# Reading an antibody interface with a PadR regulator

The starting design is an antibody Fv that sits across the N-terminal stretch and C-terminal helix of its target, a PadR family transcriptional regulator from Alphaproteobacteria. Every statement about binding here comes from a computed assessment of a predicted structure, and nothing is measured.

Target sequence, possibly one domain of the protein: MKRPVRITHSLVSLLDALSGAPAQWWHGYDLSKETGLKAGTLYPLLSRLESMGLLEARWSAPQANGRPPRHLYRLTSDGRVFVRDLIATSGAVRAT

Starting design: VH: EVQLVQSGPEVKKPGASIKVSCRASGYTFTDYYMTWVRQAPGQGLEWMGWINPKYLLVNSAQKFQGRVTMTTDTSTSTAYMEVRSLRSDDTAVYYCARLPTYRYPLDNRDYWGQGTLVTVSS VL: DIVMTQSPLSLPVTLGQPASISCRSSRGLVNKYGEISLNWFQQRPGQSPRRLIHNVSNRDSGVPDRFSGSGSRTDFTLKISRVEAEDVGVYYCMQSNFLPHTFGQGTKVEIK

Here is the predicted structure of the unmutated complex.
Amino acid sequence: MKRPVRITHSLVSLLDALSGAPAQWWHGYDLSKETGLKAGTLYPLLSRLESMGLLEARWSAPQANGRPPRHLYRLTSDGRVFVRDLIATSGAVRAT
Amino acid sequence: EVQLVQSGPEVKKPGASIKVSCRASGYTFTDYYMTWVRQAPGQGLEWMGWINPKYLLVNSAQKFQGRVTMTTDTSTSTAYMEVRSLRSDDTAVYYCARLPTYRYPLDNRDYWGQGTLVTVSS
Amino acid sequence: DIVMTQSPLSLPVTLGQPASISCRSSRGLVNKYGEISLNWFQQRPGQSPRRLIHNVSNRDSGVPDRFSGSGSRTDFTLKISRVEAEDVGVYYCMQSNFLPHTFGQGTKVEIK
């Protein structure tokens, strides 16, 4: 049996950013900039949201400078519904 | 028709725990949060917390963090709320409630269980 | 936590006359969509609560049109245009903009 996970401010912040442009494919860097979340917090959340079926991921095209492709992220249709419900009821989550 | 049926009343001693069940029927259990609210005798409503059964996400009021656990069993469409380390001021009627969702934007009706009286006395 | 303060706490009313209940939040309520998630619940004697109004002014399904909600920022009002005998009970405002969700203290409406 999977254990429930607490809704955190970081999770709400990330979903809020994604919902602002739901058709857009986002680089992790852009999401970090938009949310202020550092890589150590951001990428585990992205991975979790993907495993829950709330995000989908794909690889970007290879870059001309020889750098490897980067992951791009976007809300799924289920993710859009979830975010709408969550933001309507959790606009600012505080751990106090 | 949507129904939330809660477990029966209980009497507990201080320091014990209580697990209240809420069996849902008449709708897709995983499409809605399940909310828990309590009401001490002669007092107002107090939000305890909620759980999303599809994604297993929870939140609870700070005063309950550490001693309240909310869970679900999707195979029986049942939500559970457990309070540990009971005190006399935990004596209350405990309600489960299903709130509306943007998945069904024209359905703006809430549904509540009948309530479960938990009495904590020495 | 956001504190919701109701006034009055006890409201004796004359059958057929209007009634008004005030609710004040300790902070402004607004989400990113510009919505204010301020809700009103009714609890008749011996019954479970029932939501009447969501997002300040929207009546839930099956709620009579004599109930109306209004307000903005931190000040909100529930009005009953003509009180009926079935309207006896306790009324609660509740914010669901921020976690944890919080209720007001309740206003007991009774026929005098």

Residues are numbered sequentially along each chain, without an antibody numbering scheme. In CDR-H2, heavy-chain L56 and V58 pair their backbones with target V5 and I7, while heavy-chain Y55 and L57 cover a hydrophobic patch around target M52 and F82. CDR-H3 meets the helix near target D85. The light chain reaches target D16 and R84 and follows the helix into the tail.

Each trial makes one or more swaps in the reference, the best design so far.

## The hydrophobic patch and the end of the helix

What happens with heavy-chain Y55L/T101Y and light-chain N97T? The combination is expected to hurt, so the starting design remains the reference. The leucine still covers the patch, but neighbouring heavy-chain L57 leaves target M52 and F82. The new CDR-H3 tyrosine trades a hydrogen bond to target D85 for contact with T89, and the CDR-L3 threonine keeps the backbone bond to target G91 while losing that to S90. No single swap can be blamed.

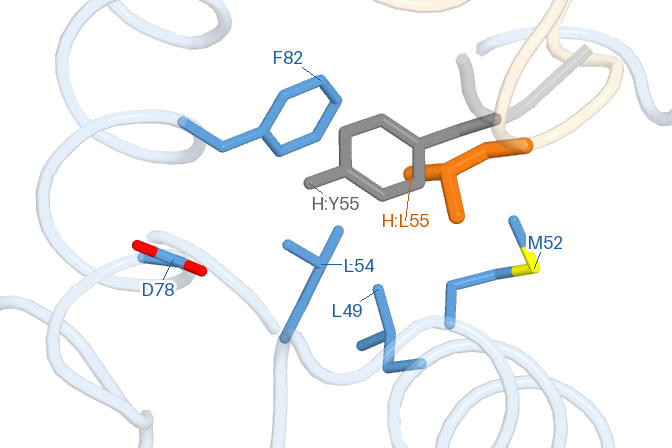
Heavy-chain Y55L, with the old side chain gray, the new one orange, and target L49, M52, L54, D78 and F82 blue. Dashes in these pictures mark polar contacts in a single prediction; the text follows the consensus of the predictions, so the two can differ.

How do heavy-chain N52F/Y55A and light-chain N97S fare? They are also expected to hurt, and are dropped. The phenylalanine settles against target F82, but the small alanine no longer reaches target L54 or F82, and the serine loses the backbone bonds to target S90 and G91. Such losses could mask a useful swap within the group.

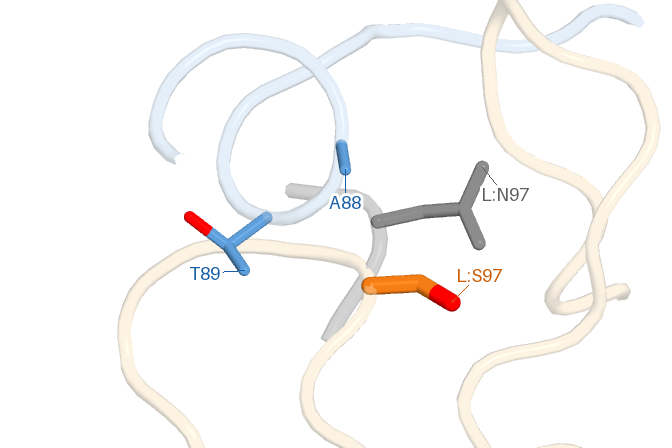
Light-chain N97S beside target A88 and T89.

What does light-chain S37Y do alone? It is expected to help, and it joins the reference. The short CDR-L1 serine only grazes target A88, whereas tyrosine lies against both A88 and T89. The ring probably fills spare room at the end of the helix, where the target's small alanine leaves space for a large partner.

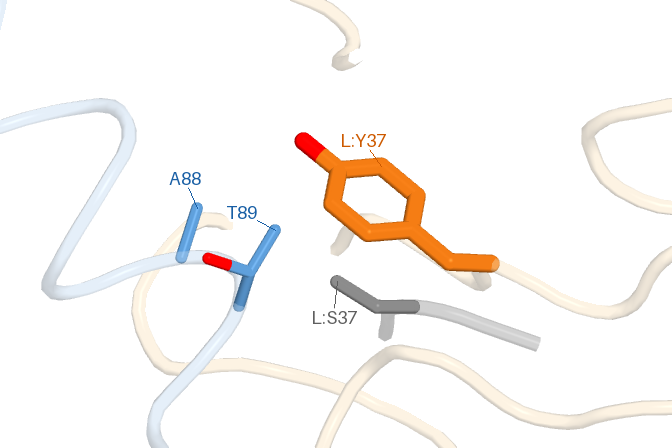
Light-chain S37Y with target A88 and T89.

What about heavy-chain Y102V with light-chain Y33M/F98A? These swaps are expected to hurt badly and are not kept. The CDR-H3 valine gains contact with target D85, but the CDR-L1 methionine loses target I87, and the CDR-L3 alanine gives up the packing against target G91, A92 and V93. Removing the light-chain rings plausibly uncovers too much surface, though their effects are not separated.

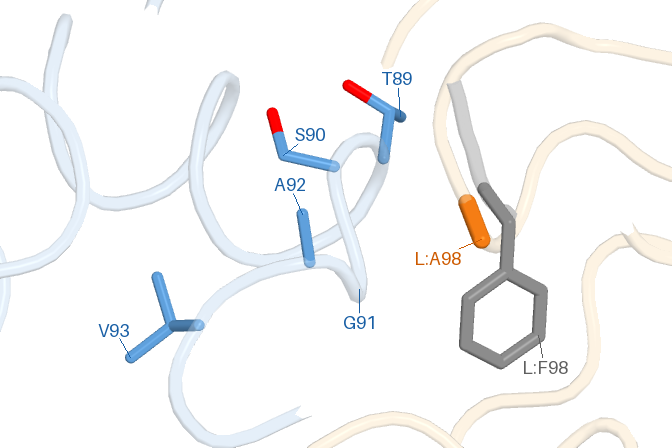
Light-chain F98A along target residues T89 to V93.

## The heavy chain between the helix and the N-terminal stretch

Does heavy-chain N52F make a difference by itself? It is expected to help and is carried forward. In the reference, this CDR-H2 asparagine already touches target F82, and phenylalanine keeps the same partner. The likely gain is chemical, since an aromatic ring suits another ring better than a polar amide does.

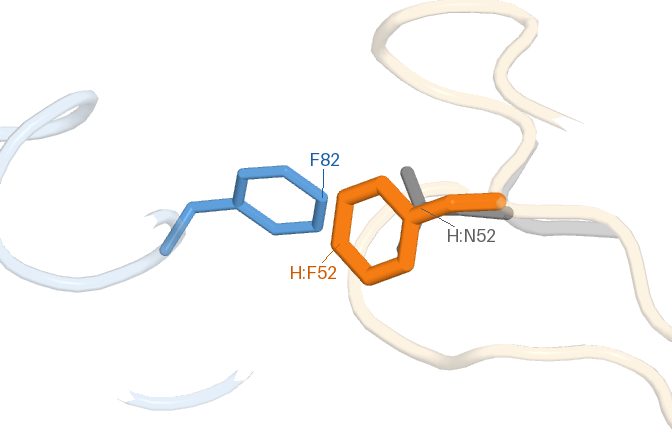
Heavy-chain N52F next to target F82.

What follows from heavy-chain T101H in CDR-H3? Little change is expected, and threonine stays. Histidine loses the hydrogen bond to target D85 but rests against both D85 and T89, while heavy-chain W50 loses its contact with target T89. The gains and losses may roughly cancel.

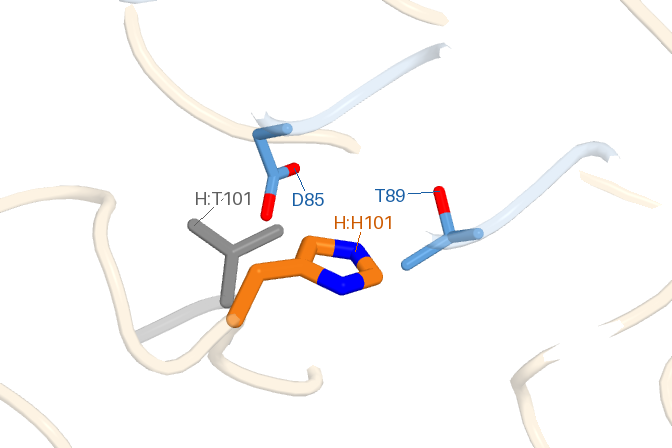
Heavy-chain T101H with target D85 and T89.

How does heavy-chain V58F compare? It is expected to be about neutral, so the reference is unchanged. The ring adds packing on target V5 to the existing contacts with P4 and R6, and the backbone bonds to target V5 and I7 persist. That pairing, which either residue can supply, may matter more here than side-chain size.

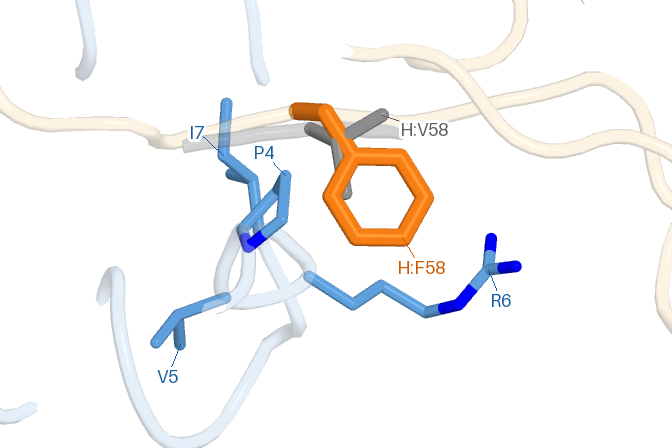
Heavy-chain V58F alongside target P4, V5, R6 and I7.

What does heavy-chain W50Y do at the start of CDR-H2? On this reference it is expected to hurt greatly, and it is set aside. Tryptophan rests on target T89, while the smaller tyrosine only brushes target I7, L86 and S90. Heavy-chain L56, L57 and V58 also lose some packing. Since the contact with target T89 disappears harmlessly in the histidine trial, this wider loosening may be the better explanation.

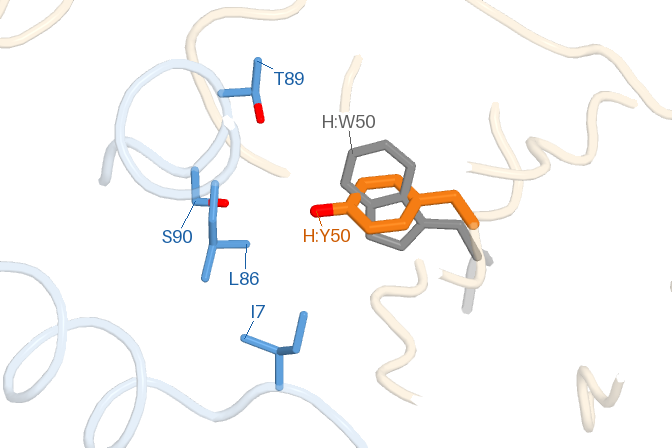
Heavy-chain W50Y among target I7, L86, T89 and S90.

And heavy-chain F52R? This swap is expected to hurt severely, so phenylalanine remains. Arginine scarcely reaches target F82, and heavy-chain Y33 loses that residue too. A flexible, charged side chain seems a poor substitute for a ring on this hydrophobic surface.

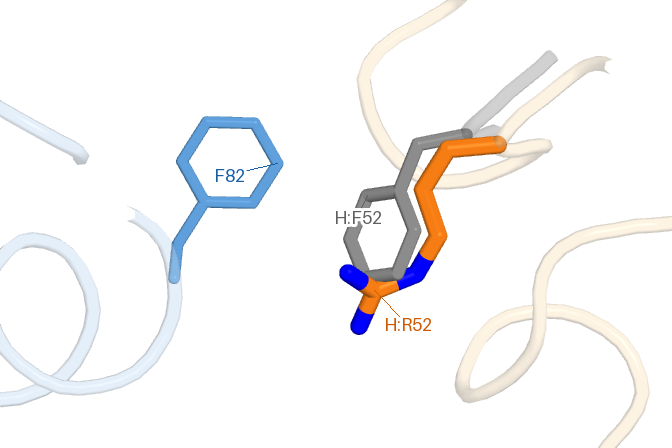
Heavy-chain F52R beside target F82.

What is the effect of heavy-chain N59M? It is expected to hurt and is discarded. Methionine still touches target I7, but its side chain cannot reproduce asparagine's hydrogen bond to that residue's backbone, and the antibody shifts. The amide probably helps hold CDR-H2 in register.

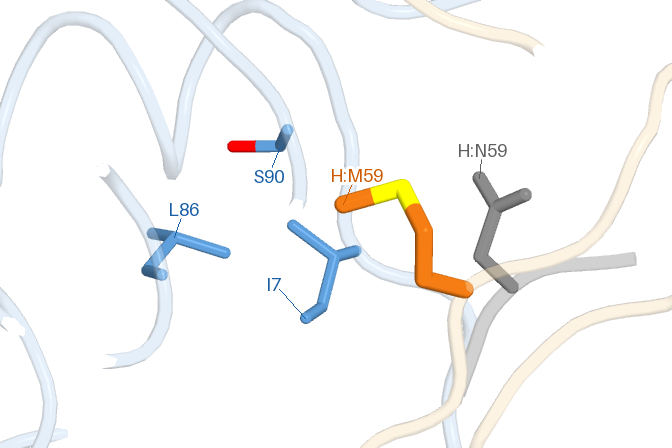
Heavy-chain N59M with target I7, L86 and S90.

How does the design respond to heavy-chain L57D? The swap is expected to hurt a great deal, and leucine stays. Leucine nestles among target V5, I7 and F82, linking the N-terminal stretch to the helix. With aspartate, the antibody cannot be placed reliably, so its contacts are unknown. The cost of burying a charge among nonpolar groups is a likely cause.

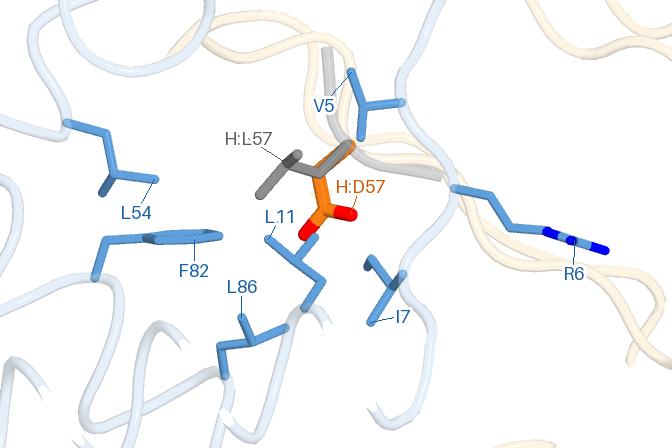
Heavy-chain L57D, with the variant laid onto the earlier design's pose, near target V5, I7, L11 and F82.

## Both chains along the C-terminal helix

What comes of heavy-chain W50D/N59H with light-chain Y33F? Together they are expected to hurt badly, and none is kept. Aspartate makes little contact with target T89, and histidine touches target I7 and S90 without the bond to the I7 backbone. The phenylalanine retains target I87 but loses R84 and A88. Because the whole antibody also moves, the damage cannot be assigned to one position.

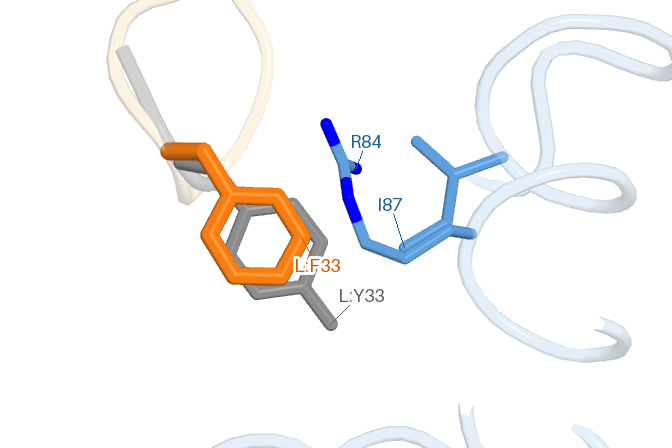
Light-chain Y33F near target R84 and I87, with the old binder laid onto the new pose.

Where does light-chain S96N lead? It is expected to hurt, leaving the reference as it is. The CDR-L3 serine only skims target A88 and T89, and asparagine adds a hydrogen bond to the A88 backbone. However, the antibody shifts and heavy-chain N59 loses its bond to target I7. A local gain appears to be paid for elsewhere.

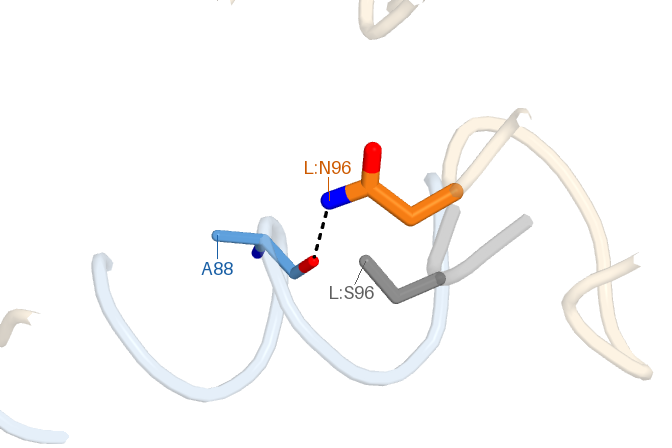
Light-chain S96N beside target A88.

What if heavy-chain Y55A accompanies light-chain E35D/L99Y? The set is expected to hurt greatly and is dropped. Aspartate preserves the salt bridge to target R84, and the CDR-L3 tyrosine leaves target I7 but forms hydrogen bonds with T89 and S90. Alanine largely vacates the patch at target M52, L54 and F82. Both trials containing this alanine fare poorly, which casts suspicion on it without isolating it.

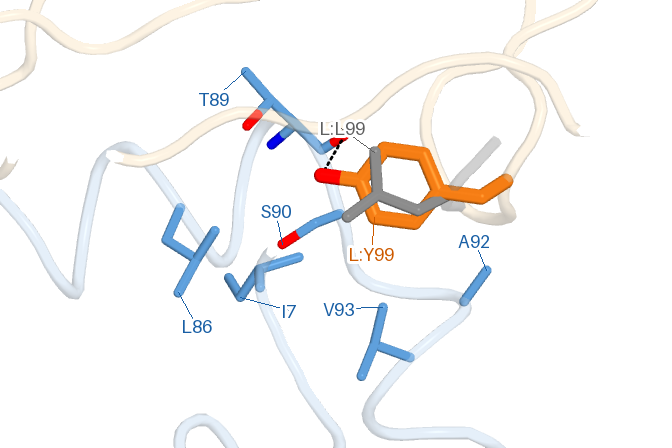
Light-chain L99Y among target I7, T89, S90 and V93.

How does light-chain E35I turn out? Alone, it is expected to hurt severely, so glutamate is retained. The salt bridge from CDR-L1 to target R84 disappears, isoleucine finds no stable partner, and the antibody changes position. This site appears to need a negative charge facing the arginine.

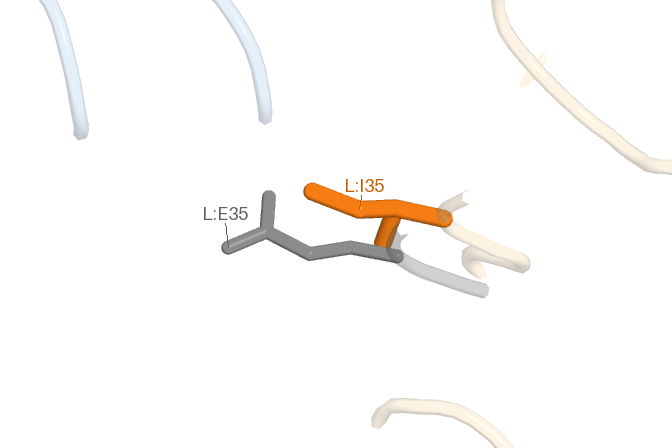
Light-chain E35I, with the old binder laid onto the new pose and no target residue close enough to draw.

## CDR-H2 and the target's two ends

What happens when heavy-chain W50Y/L56P/V58F are made together? They are expected to help, and all three enter the reference. The antibody shifts, and tyrosine now packs against target I7 and T89 and hydrogen-bonds to T89 and S90. Proline exchanges contact with target M52 for P4, phenylalanine covers target P4, V5 and R6, and the backbone pairing survives.

Alone, the tyrosine is expected to hurt greatly and the phenylalanine to change little. Proline may shape the loop so that the tyrosine finds its partners, but it is never tried alone, so the credit belongs to the combination.

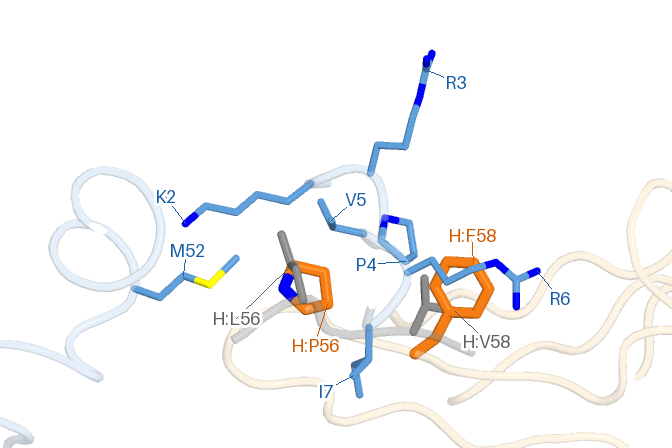
Heavy-chain L56P/V58F with target K2 to I7 and M52.

What do heavy-chain F52A/P56Y and light-chain F98W bring? They are expected to hurt and are not adopted. Alanine keeps target F82 but loses I7 and D85. The new tyrosine adds target R3 and M52, while tryptophan trades target R94 for G91. The antibody moves, and heavy-chain Y50 loses its hydrogen bond to target T89, suggesting that the added bulk does not make up for a disturbed CDR-H2.

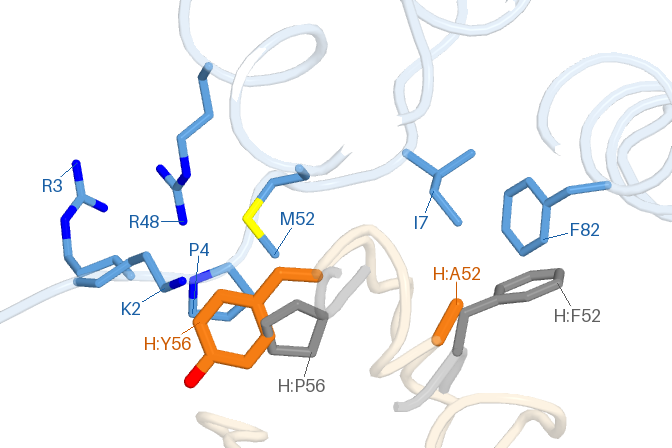
Heavy-chain F52A/P56Y with target K2, R3, P4, I7, M52 and F82.

## The whole interface

The best design carries heavy-chain W50Y/N52F/L56P/V58F and light-chain S37Y. It is predicted to bind far better than the start, and its interface is modelled with confidence.

Final design: VH: EVQLVQSGPEVKKPGASIKVSCRASGYTFTDYYMTWVRQAPGQGLEWMGYIFPKYPLFNSAQKFQGRVTMTTDTSTSTAYMEVRSLRSDDTAVYYCARLPTYRYPLDNRDYWGQGTLVTVSS VL: DIVMTQSPLSLPVTLGQPASISCRSSRGLVNKYGEIYLNWFQQRPGQSPRRLIHNVSNRDSGVPDRFSGSGSRTDFTLKISRVEAEDVGVYYCMQSNFLPHTFGQGTKVEIK

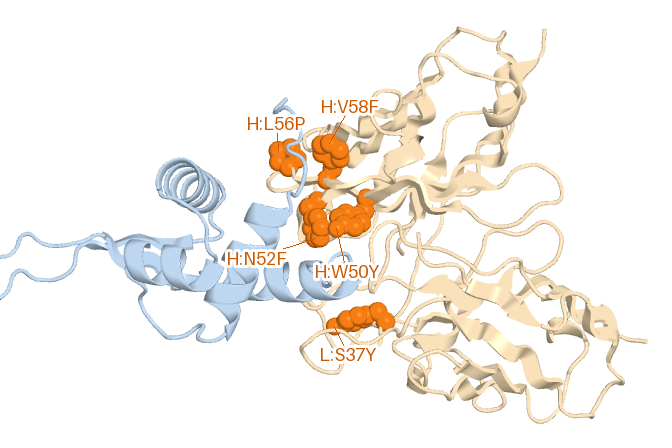
The final complex, with the target pale blue, the binder pale orange and the side chains that differ from the start as orange spheres.

The predictions favor a CDR-H2 that pairs its backbone with target V5 and I7, supported by the amide of heavy-chain N59. Around target F82, they favor an aromatic ring at heavy-chain 52, a nonpolar side chain at heavy-chain 57 and, less certainly, tyrosine at heavy-chain 55. Heavy-chain Y50 is favored in company with heavy-chain P56 and F58, while tryptophan is preferred without them.

Along the helix, the favored binder offers an acid at light-chain 35 for target R84, a tyrosine at light-chain 37 for target A88, and a small residue at light-chain 96. Grouped swaps also suggest keeping the rings at light-chain 33 and 98. The predictions argue against putting charge into the hydrophobic patch, removing the salt bridge to target R84, or adding a local hydrogen bond at the expense of the hold on the target's N-terminal stretch.